A phenylalanine on a short helix sits in the middle of this site, with a leucine on the next turn and aromatic rings on the strands beside it. The target is a CHORD domain-containing protein from Hexapoda, possibly just one domain of it, and our binder is a nanobody. All the structures and outcomes we discuss are computed predictions rather than measurements, so real binding may differ.

Here is the target: MPTMVVCYNRGCGQSFDPQNNNEDCVHHPGVPFFHDAYKGWSCCNKKSVDFTEFLNIKGCTRGLHSNEKPPEPEKRKEDSSLTEDARLRQR

And the starting nanobody: QVQLVESGGGLVQPGGSLRLSCAASGFTISNANLAWFRQAPGKEREGVSWLLPLIGLITYVDSVKDRFTISRHNANNTVYLQMNMLKPEDTAIYYCAAGIYHYSGGNRDAILYWGQGTQVTVSS

Predicted structure:
Amino acid sequence: MPTMVVCYNRGCGQSFDPQNNNEDCVHHPGVPFFHDAYKGWSCCNKKSVDFTEFLNIKGCTRGLHSNEKPPEPEKRKEDSSLTEDARLRQR
Amino acid sequence: QVQLVESGGGLVQPGGSLRLSCAASGFTISNANLAWFRQAPGKEREGVSWLLPLIGLITYVDSVKDRFTISRHNANNTVYLQMNMLKPEDTAIYYCAAGIYHYSGGNRDAILYWGQGTQVTVSS
Repeated sequence: MPTMVVCYNRGCGQSFDPQNNNEDCVHHPGVPFFHDAYKGWSCCNKKSVDFTEFLNIKGCTRGLHSNEKPPEPEKRKEDSSLTEDARLRQR
Repeated sequence: QVQLVESGGGLVQPGGSLRLSCAASGFTISNANLAWFRQAPGKEREGVSWLLPLIGLITYVDSVKDRFTISRHNANNTVYLQMNMLKPEDTAIYYCAAGIYHYSGGNRDAILYWGQGTQVTVSS
């Protein structure tokens, strides 16, 4: 009866047993960006113009799962350069 | 059985406001990848706003920045798009979308689910 918790590493999201953690977490340690119609990750610069493809970008780092939520970046980046010139024309 | 149902569209004069609602069922929106898209006549569907709580991002396409606000009410499992200072070029069918992760055999795939759309028309 393992107690399963959610992995909060960005790009993982698997359930894992904290008593039997292993290095099968594939995730992004960086921050997301939406810029110039691209959606991507700062840690590996993998990106896509398609939102679904962005959600499916595989993590660039392998390590242990974590149930600790990452620090939340600014919720609304009204004047952030990451979001200012994003022109999204695809699905 | 994931379902998204938009409402709140309609006809409004330039400068007016509308609030779109998207009622979700079959999943919990609190950690879901949420978005609004729109499709104007004769144009491709385009992203408008994104709310990605586990990724830590809320953002907008430049053309609606400072006029539109995406929000949600987790207890009601509902996503909103507040649209202010509406312009004729905002005329489109607006779609709510949710990216839901499905896990199988150590693999994860995001599948994007769509609502039926709600028409917004900005005209004198």

We number each chain sequentially, not by an antibody scheme. That phenylalanine is the target's Phe51, surrounded by the binder's Ala35, Phe37, Trp50, Leu52 and Leu112. The binder's CDR2 loop covers target Pro32, Phe34, Trp41 and Phe54, while CDR3 reaches target Gly11 through Gln14. This design is our first lead, and each mutant is made from whichever design leads at the time.

We begin with leucine 52 to asparagine and leucine 54 to isoleucine in CDR2, plus leucine 112 to glutamine in CDR3. The mutant is predicted to bind far worse. Binder Leu52 and Leu112 lie against target Phe51, and Leu54 against target Tyr8, but the mutant cannot be placed reliably. Polar amides plausibly make poor neighbors for Phe51, though we cannot separate the substitutions.

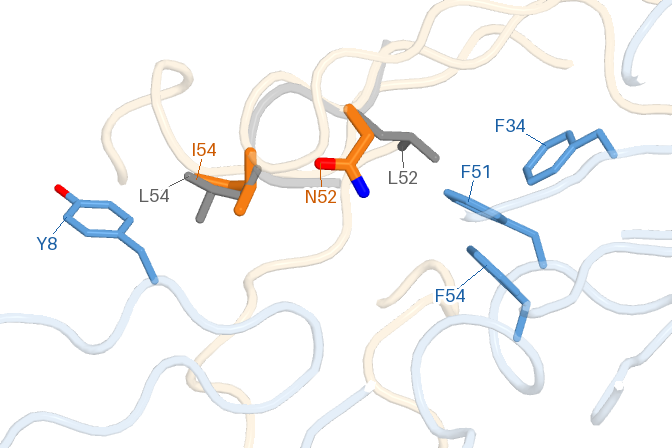
Leucine 54 to isoleucine and leucine 52 to asparagine are overlaid on the earlier pose, with old side chains gray, new ones orange, and target Tyr8, Phe34 and Phe51 blue. Only one of the repeated predictions is pictured each time, with dashes for its possible hydrogen bonds; the description keeps to bonds found in a majority of the models.

Leucine 57 to phenylalanine, in CDR2, leaves predicted affinity about the same. The ring meets target Pro32 and Phe34 as leucine does, so either hydrophobe seems to serve. We keep the starting design.

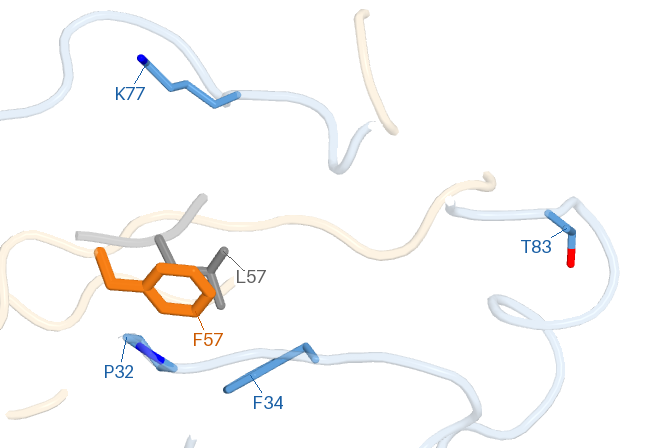
Leucine 57 to phenylalanine appears beside target Pro32 and Phe34.

Asparagine 33 to glutamate, in CDR1, is computed to be favorable. Both side chains rest on target Leu55, and as the binder shifts, its Tyr101 loses a hydrogen bond to that leucine's backbone. No salt bridge appears, and the contacts do not explain the gain. This mutant becomes the current lead.

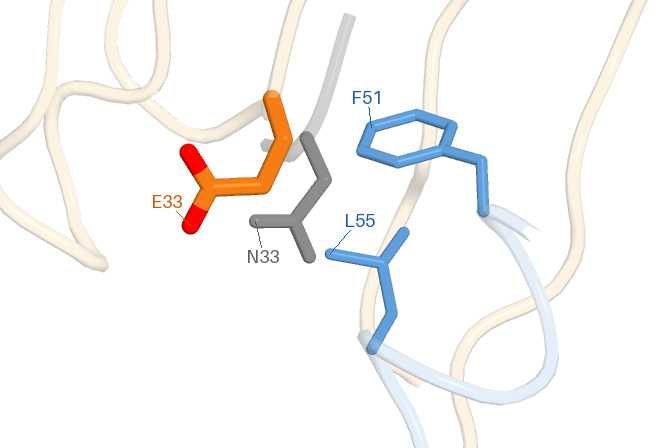
Asparagine 33 to glutamate is shown with target Phe51 and Leu55.

Isoleucine 55 to proline, in CDR2, gives a far poorer predicted binder. The isoleucine nestles among target Pro32, Trp41 and Phe54, and its backbone hydrogen-bonds to target Arg10. The mutant has no dependable placement. Proline has less reach and constrains the backbone, which could disturb both interactions.

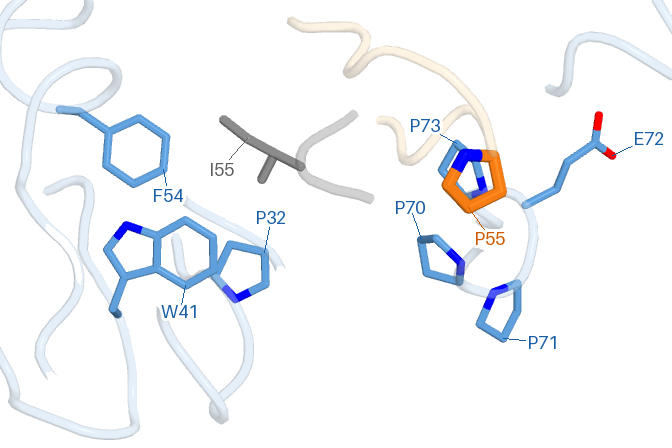
Isoleucine 55 to proline is overlaid on the earlier pose near target Pro32, Trp41 and Phe54.

Now take leucine 57 to asparagine, with tyrosine 101 to serine and tyrosine 103 to histidine in CDR3. Predicted affinity is far lower, and no convincing complex forms. In the lead, Leu57 covers target Pro32 and Phe34, Tyr101 grazes target Leu55, and Tyr103 lies on target Gly13 and Gln14. Together, the replacements probably surrender too much nonpolar surface.

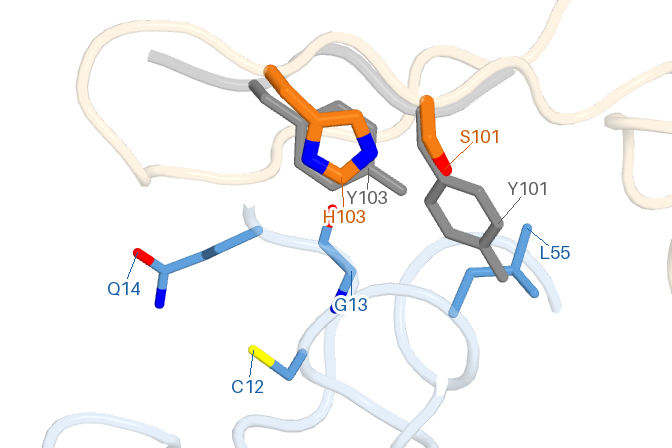
Tyrosine 103 to histidine and tyrosine 101 to serine are overlaid on the earlier pose by target Gly13, Gln14 and Leu55.

With glutamate 33 to tyrosine, the nanobody is predicted to bind worse. Tyrosine still contacts target Leu55, but the binder moves. Its Arg108 gains a hydrogen bond to the backbone of target Ile57, while its Ile55 loses the bond to target Arg10 and the contact with target Phe54. The bulkier ring may be nudging CDR2 out of place.

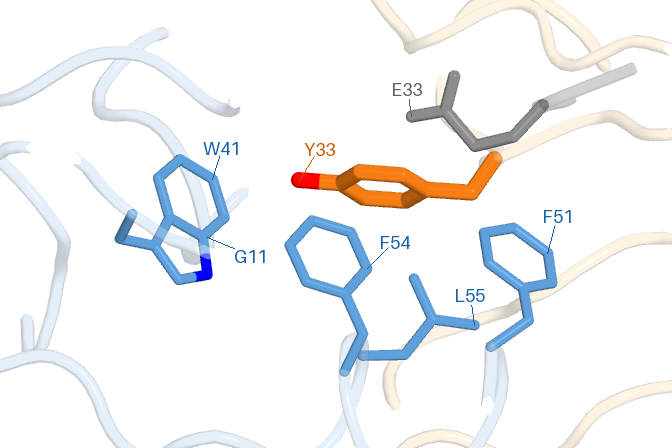
Glutamate 33 to tyrosine is drawn with target Phe51, Phe54 and Leu55.

Tyrosine 101 to leucine is computed to be unfavorable. A glancing contact with target Leu55 gives way to equally light ones with target Cys12 and Gly13. The shifted pose also brings binder Asp62 near target Asp36, and repulsion between them may contribute.

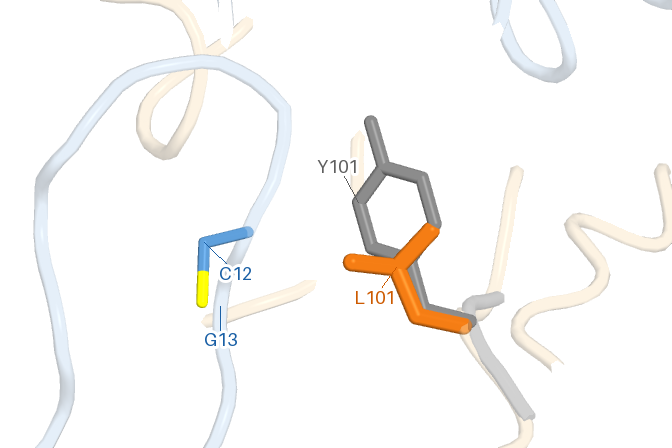
Tyrosine 101 to leucine appears by target Cys12 and Gly13, with the old binder overlaid on the new pose.

Combining alanine 35 to phenylalanine in CDR1, isoleucine 55 to valine and leucine 112 to phenylalanine yields a much poorer predicted binder. Its position on the target is uncertain. Binder Ala35 and Leu112 both border target Phe51, so added rings might crowd it, while valine offers less surface than isoleucine to target Trp41 and Phe54.

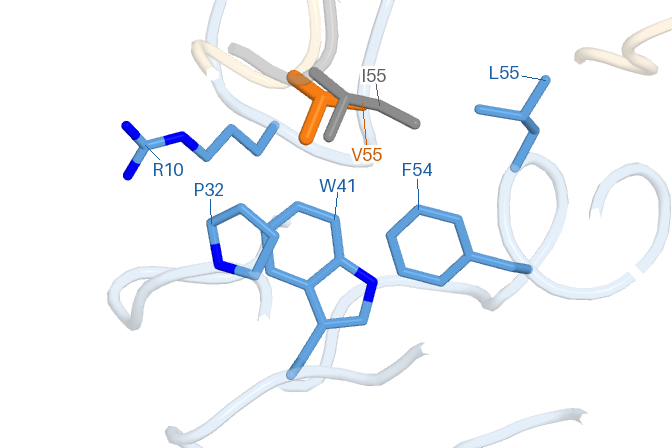
Isoleucine 55 to valine is shown among target Arg10, Pro32, Trp41 and Phe54.

Glycine 106 to arginine, in CDR3, is computed to be neutral. Where glycine only brushes target Gln14, arginine forms a salt bridge with target Asp24. It also approaches target Arg62, and binder Trp50 loses contact with target Lys39, so the effects may cancel. The current lead stands.

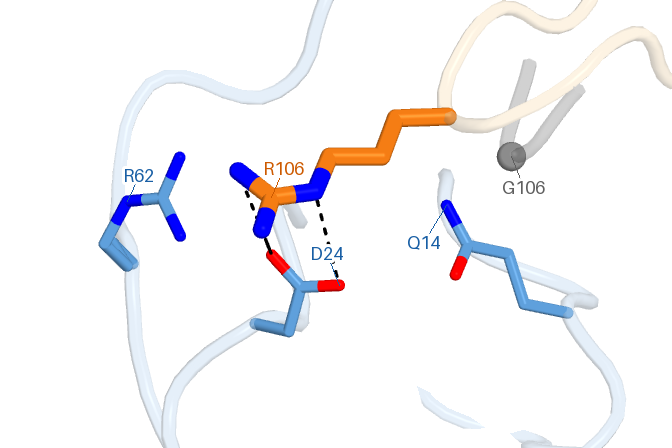
Glycine 106 to arginine is drawn with target Gln14, Asp24 and Arg62.

Glycine 99 to alanine, also in CDR3, is predicted to bind about as well. Glycine skims target Leu55, and alanine skims target Phe51 too. There seems to be room for a methyl group but little reward, and glycine stays.

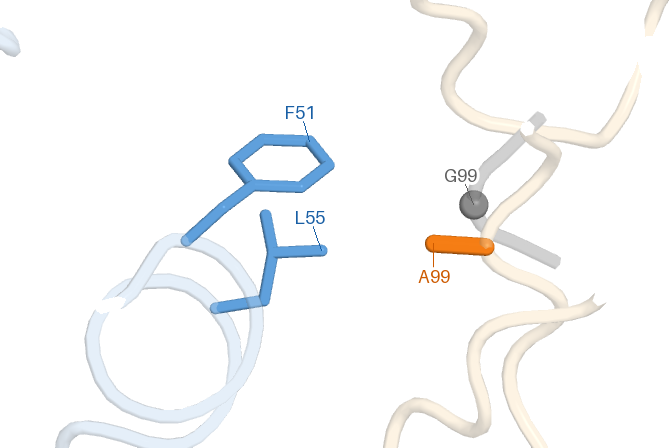
Glycine 99 to alanine appears beside target Phe51 and Leu55.

For glycine 99 to tyrosine, predicted affinity is much lower. The ring presses against target Phe51, Thr52 and Leu55, and even hydrogen-bonds to that threonine. But binder Phe37 and Leu112 come away from target Phe51. The new contacts apparently displace more valuable ones.

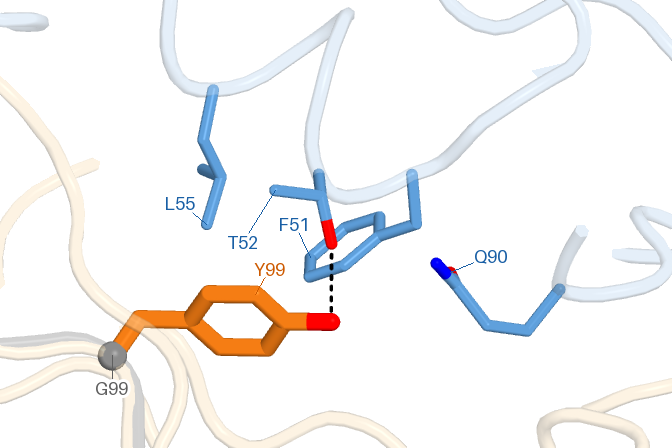
Glycine 99 to tyrosine is shown with target Phe51, Thr52 and Leu55, the old binder overlaid on the new pose.

Leucine 52 to isoleucine is computed to be strongly unfavorable. The leucine touches both target Phe34 and Phe51, whereas the mutant finds no reliable fit. These side chains are hydrophobic isomers, so shape is the likely issue: isoleucine branches closer to the backbone.

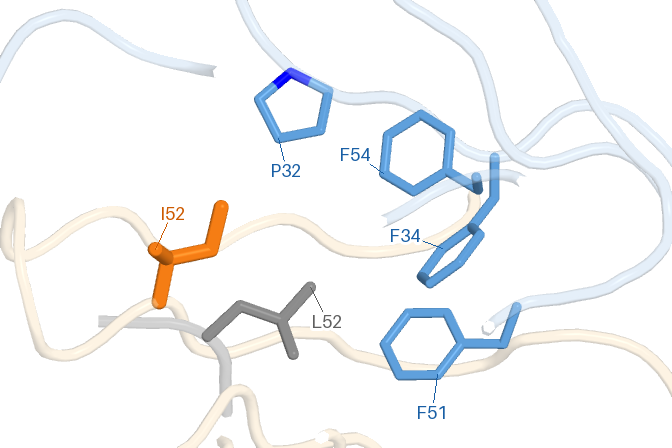
Leucine 52 to isoleucine is drawn near target Phe34, Phe51 and Phe54.

Threonine 59 to lysine, in CDR2, makes little difference to predicted affinity. Both lean on target Phe34, lysine presumably through its hydrocarbon stem. The lead keeps threonine.

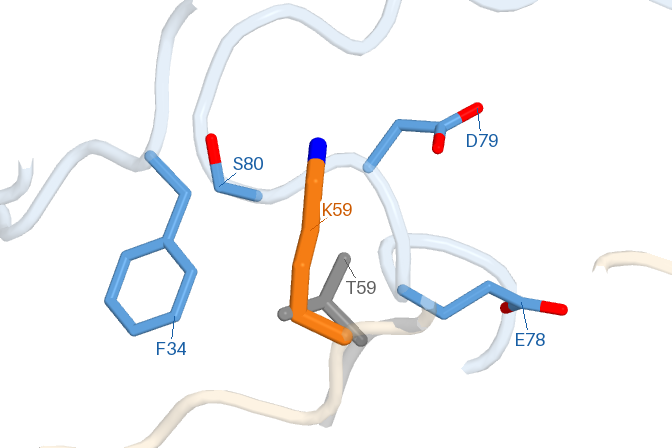
Threonine 59 to lysine appears with target Phe34, Glu78 and Asp79, the old binder overlaid on the new pose.

A CDR2 mutant with isoleucine 55 to valine, leucine 57 to phenylalanine and isoleucine 58 to proline is predicted to bind far worse. No trustworthy pose emerges. Phenylalanine alone is tolerated in the starting design, so suspicion falls on valine's shorter reach toward target Trp41, or on proline, which could distort the backbone where binder Ile58 meets target Pro73 and Lys75.

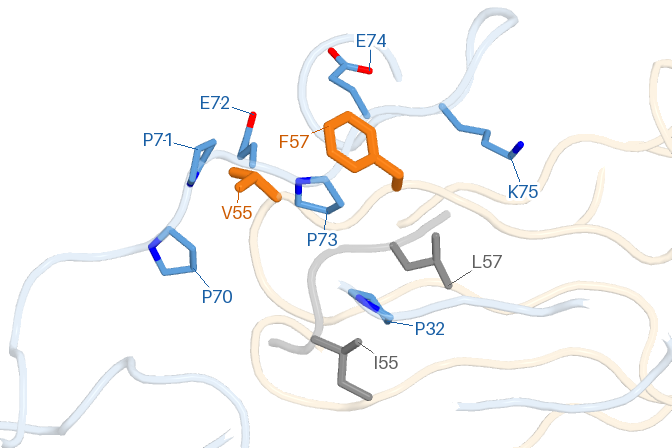
Isoleucine 55 to valine and leucine 57 to phenylalanine are overlaid on the earlier pose near target Pro32, Pro73 and Lys75.

In CDR3, tyrosine 101 to arginine, glycine 106 to valine and leucine 112 to glutamine together are computed to be highly unfavorable. The binding geometry is left unresolved. Binder Tyr101 and Gly106 make only faint contacts, while Leu112 sits against target Phe51. Both mutants with Gln112 fare badly, which suggests a need for a hydrophobe there, although neither isolates it.

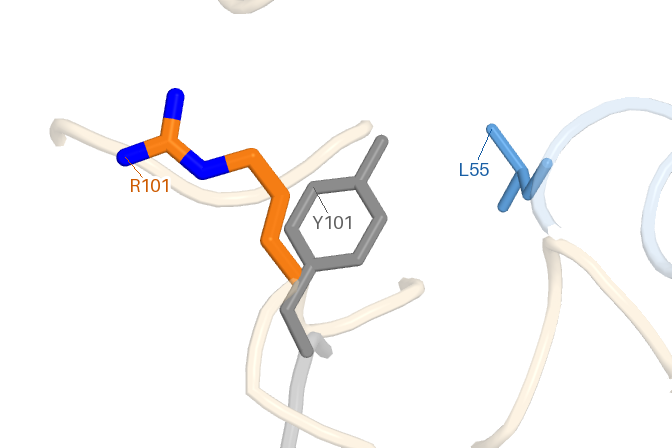
Tyrosine 101 to arginine is overlaid on the earlier pose beside target Leu55.

Isoleucine 55 to leucine gives a better predicted binder. It keeps the backbone hydrogen bond to target Arg10 and the packing against target Trp41 and Phe54, though no longer against Pro32. With no new contact to explain the gain, we can only infer that leucine's shape suits those rings better. The current lead now carries Glu33 and Leu55.

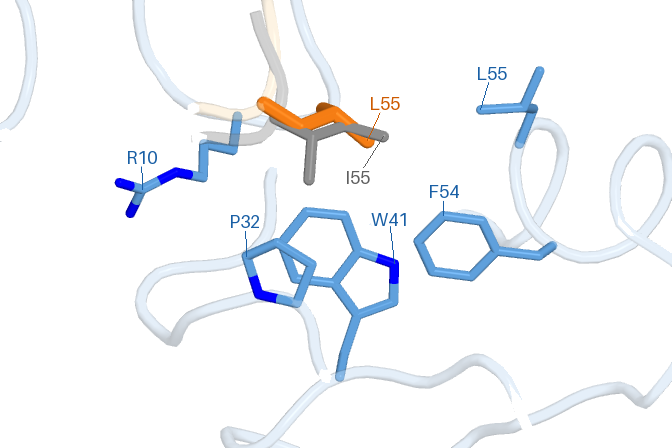
Isoleucine 55 to leucine is shown among target Arg10, Pro32, Trp41 and Phe54.

With glycine 56 to tryptophan and leucine 57 to phenylalanine in CDR2, plus isoleucine 111 to threonine in CDR3, predicted affinity is higher. Glycine hardly reaches target Pro73, but tryptophan spreads across target Tyr8, Arg10, Lys69 and Pro70, and its backbone hydrogen-bonds to that arginine. Binder Phe57 still covers target Pro32 and Phe34, and neither residue at 111 makes a lasting contact. A broad indole suits such rings and long side chains, so tryptophan may contribute, but it is never tested alone. All three substitutions are kept.

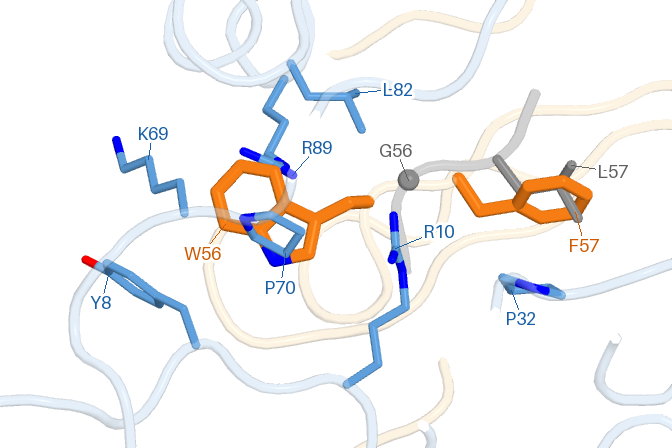
Glycine 56 to tryptophan and leucine 57 to phenylalanine are drawn with target Tyr8, Arg10, Pro32, Lys69 and Pro70.

That mutant, with Glu33, Leu55, Trp56, Phe57 and Thr111, is the best overall. It is predicted to bind far better than the start, with a confidently modelled interface.

Here is its sequence: QVQLVESGGGLVQPGGSLRLSCAASGFTISNAELAWFRQAPGKEREGVSWLLPLLWFITYVDSVKDRFTISRHNANNTVYLQMNMLKPEDTAIYYCAAGIYHYSGGNRDATLYWGQGTQVTVSS

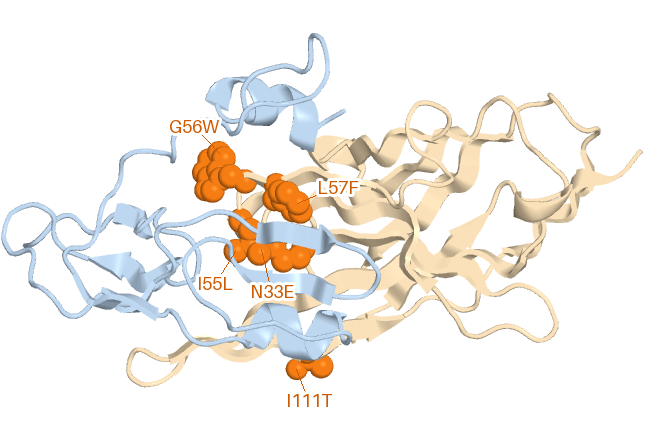
The whole final complex shows the target in pale blue and the binder in pale orange, with side chains that differ from the start as orange spheres.

So what does this target want? The predictions favor a close hydrophobic fit around its Phe51, supplied by binder Ala35, Phe37, Trp50, Leu52 and Leu112, with a small residue at 99. In CDR2, they favor leucine over isoleucine at both 52 and 55, and accept leucine or phenylalanine at 57. The best design also has tryptophan at 56 and backbone hydrogen bonds from 55 and 56 to target Arg10. At binder position 33, glutamate is preferred to asparagine or tyrosine.

The predictions argue against proline at 55, tyrosine at 99 and leucine at 101. Less certainly, because the evidence comes from combined substitutions, they also discourage polar residues at 52, 57 and 112, and extra rings crowded around the target's Phe51.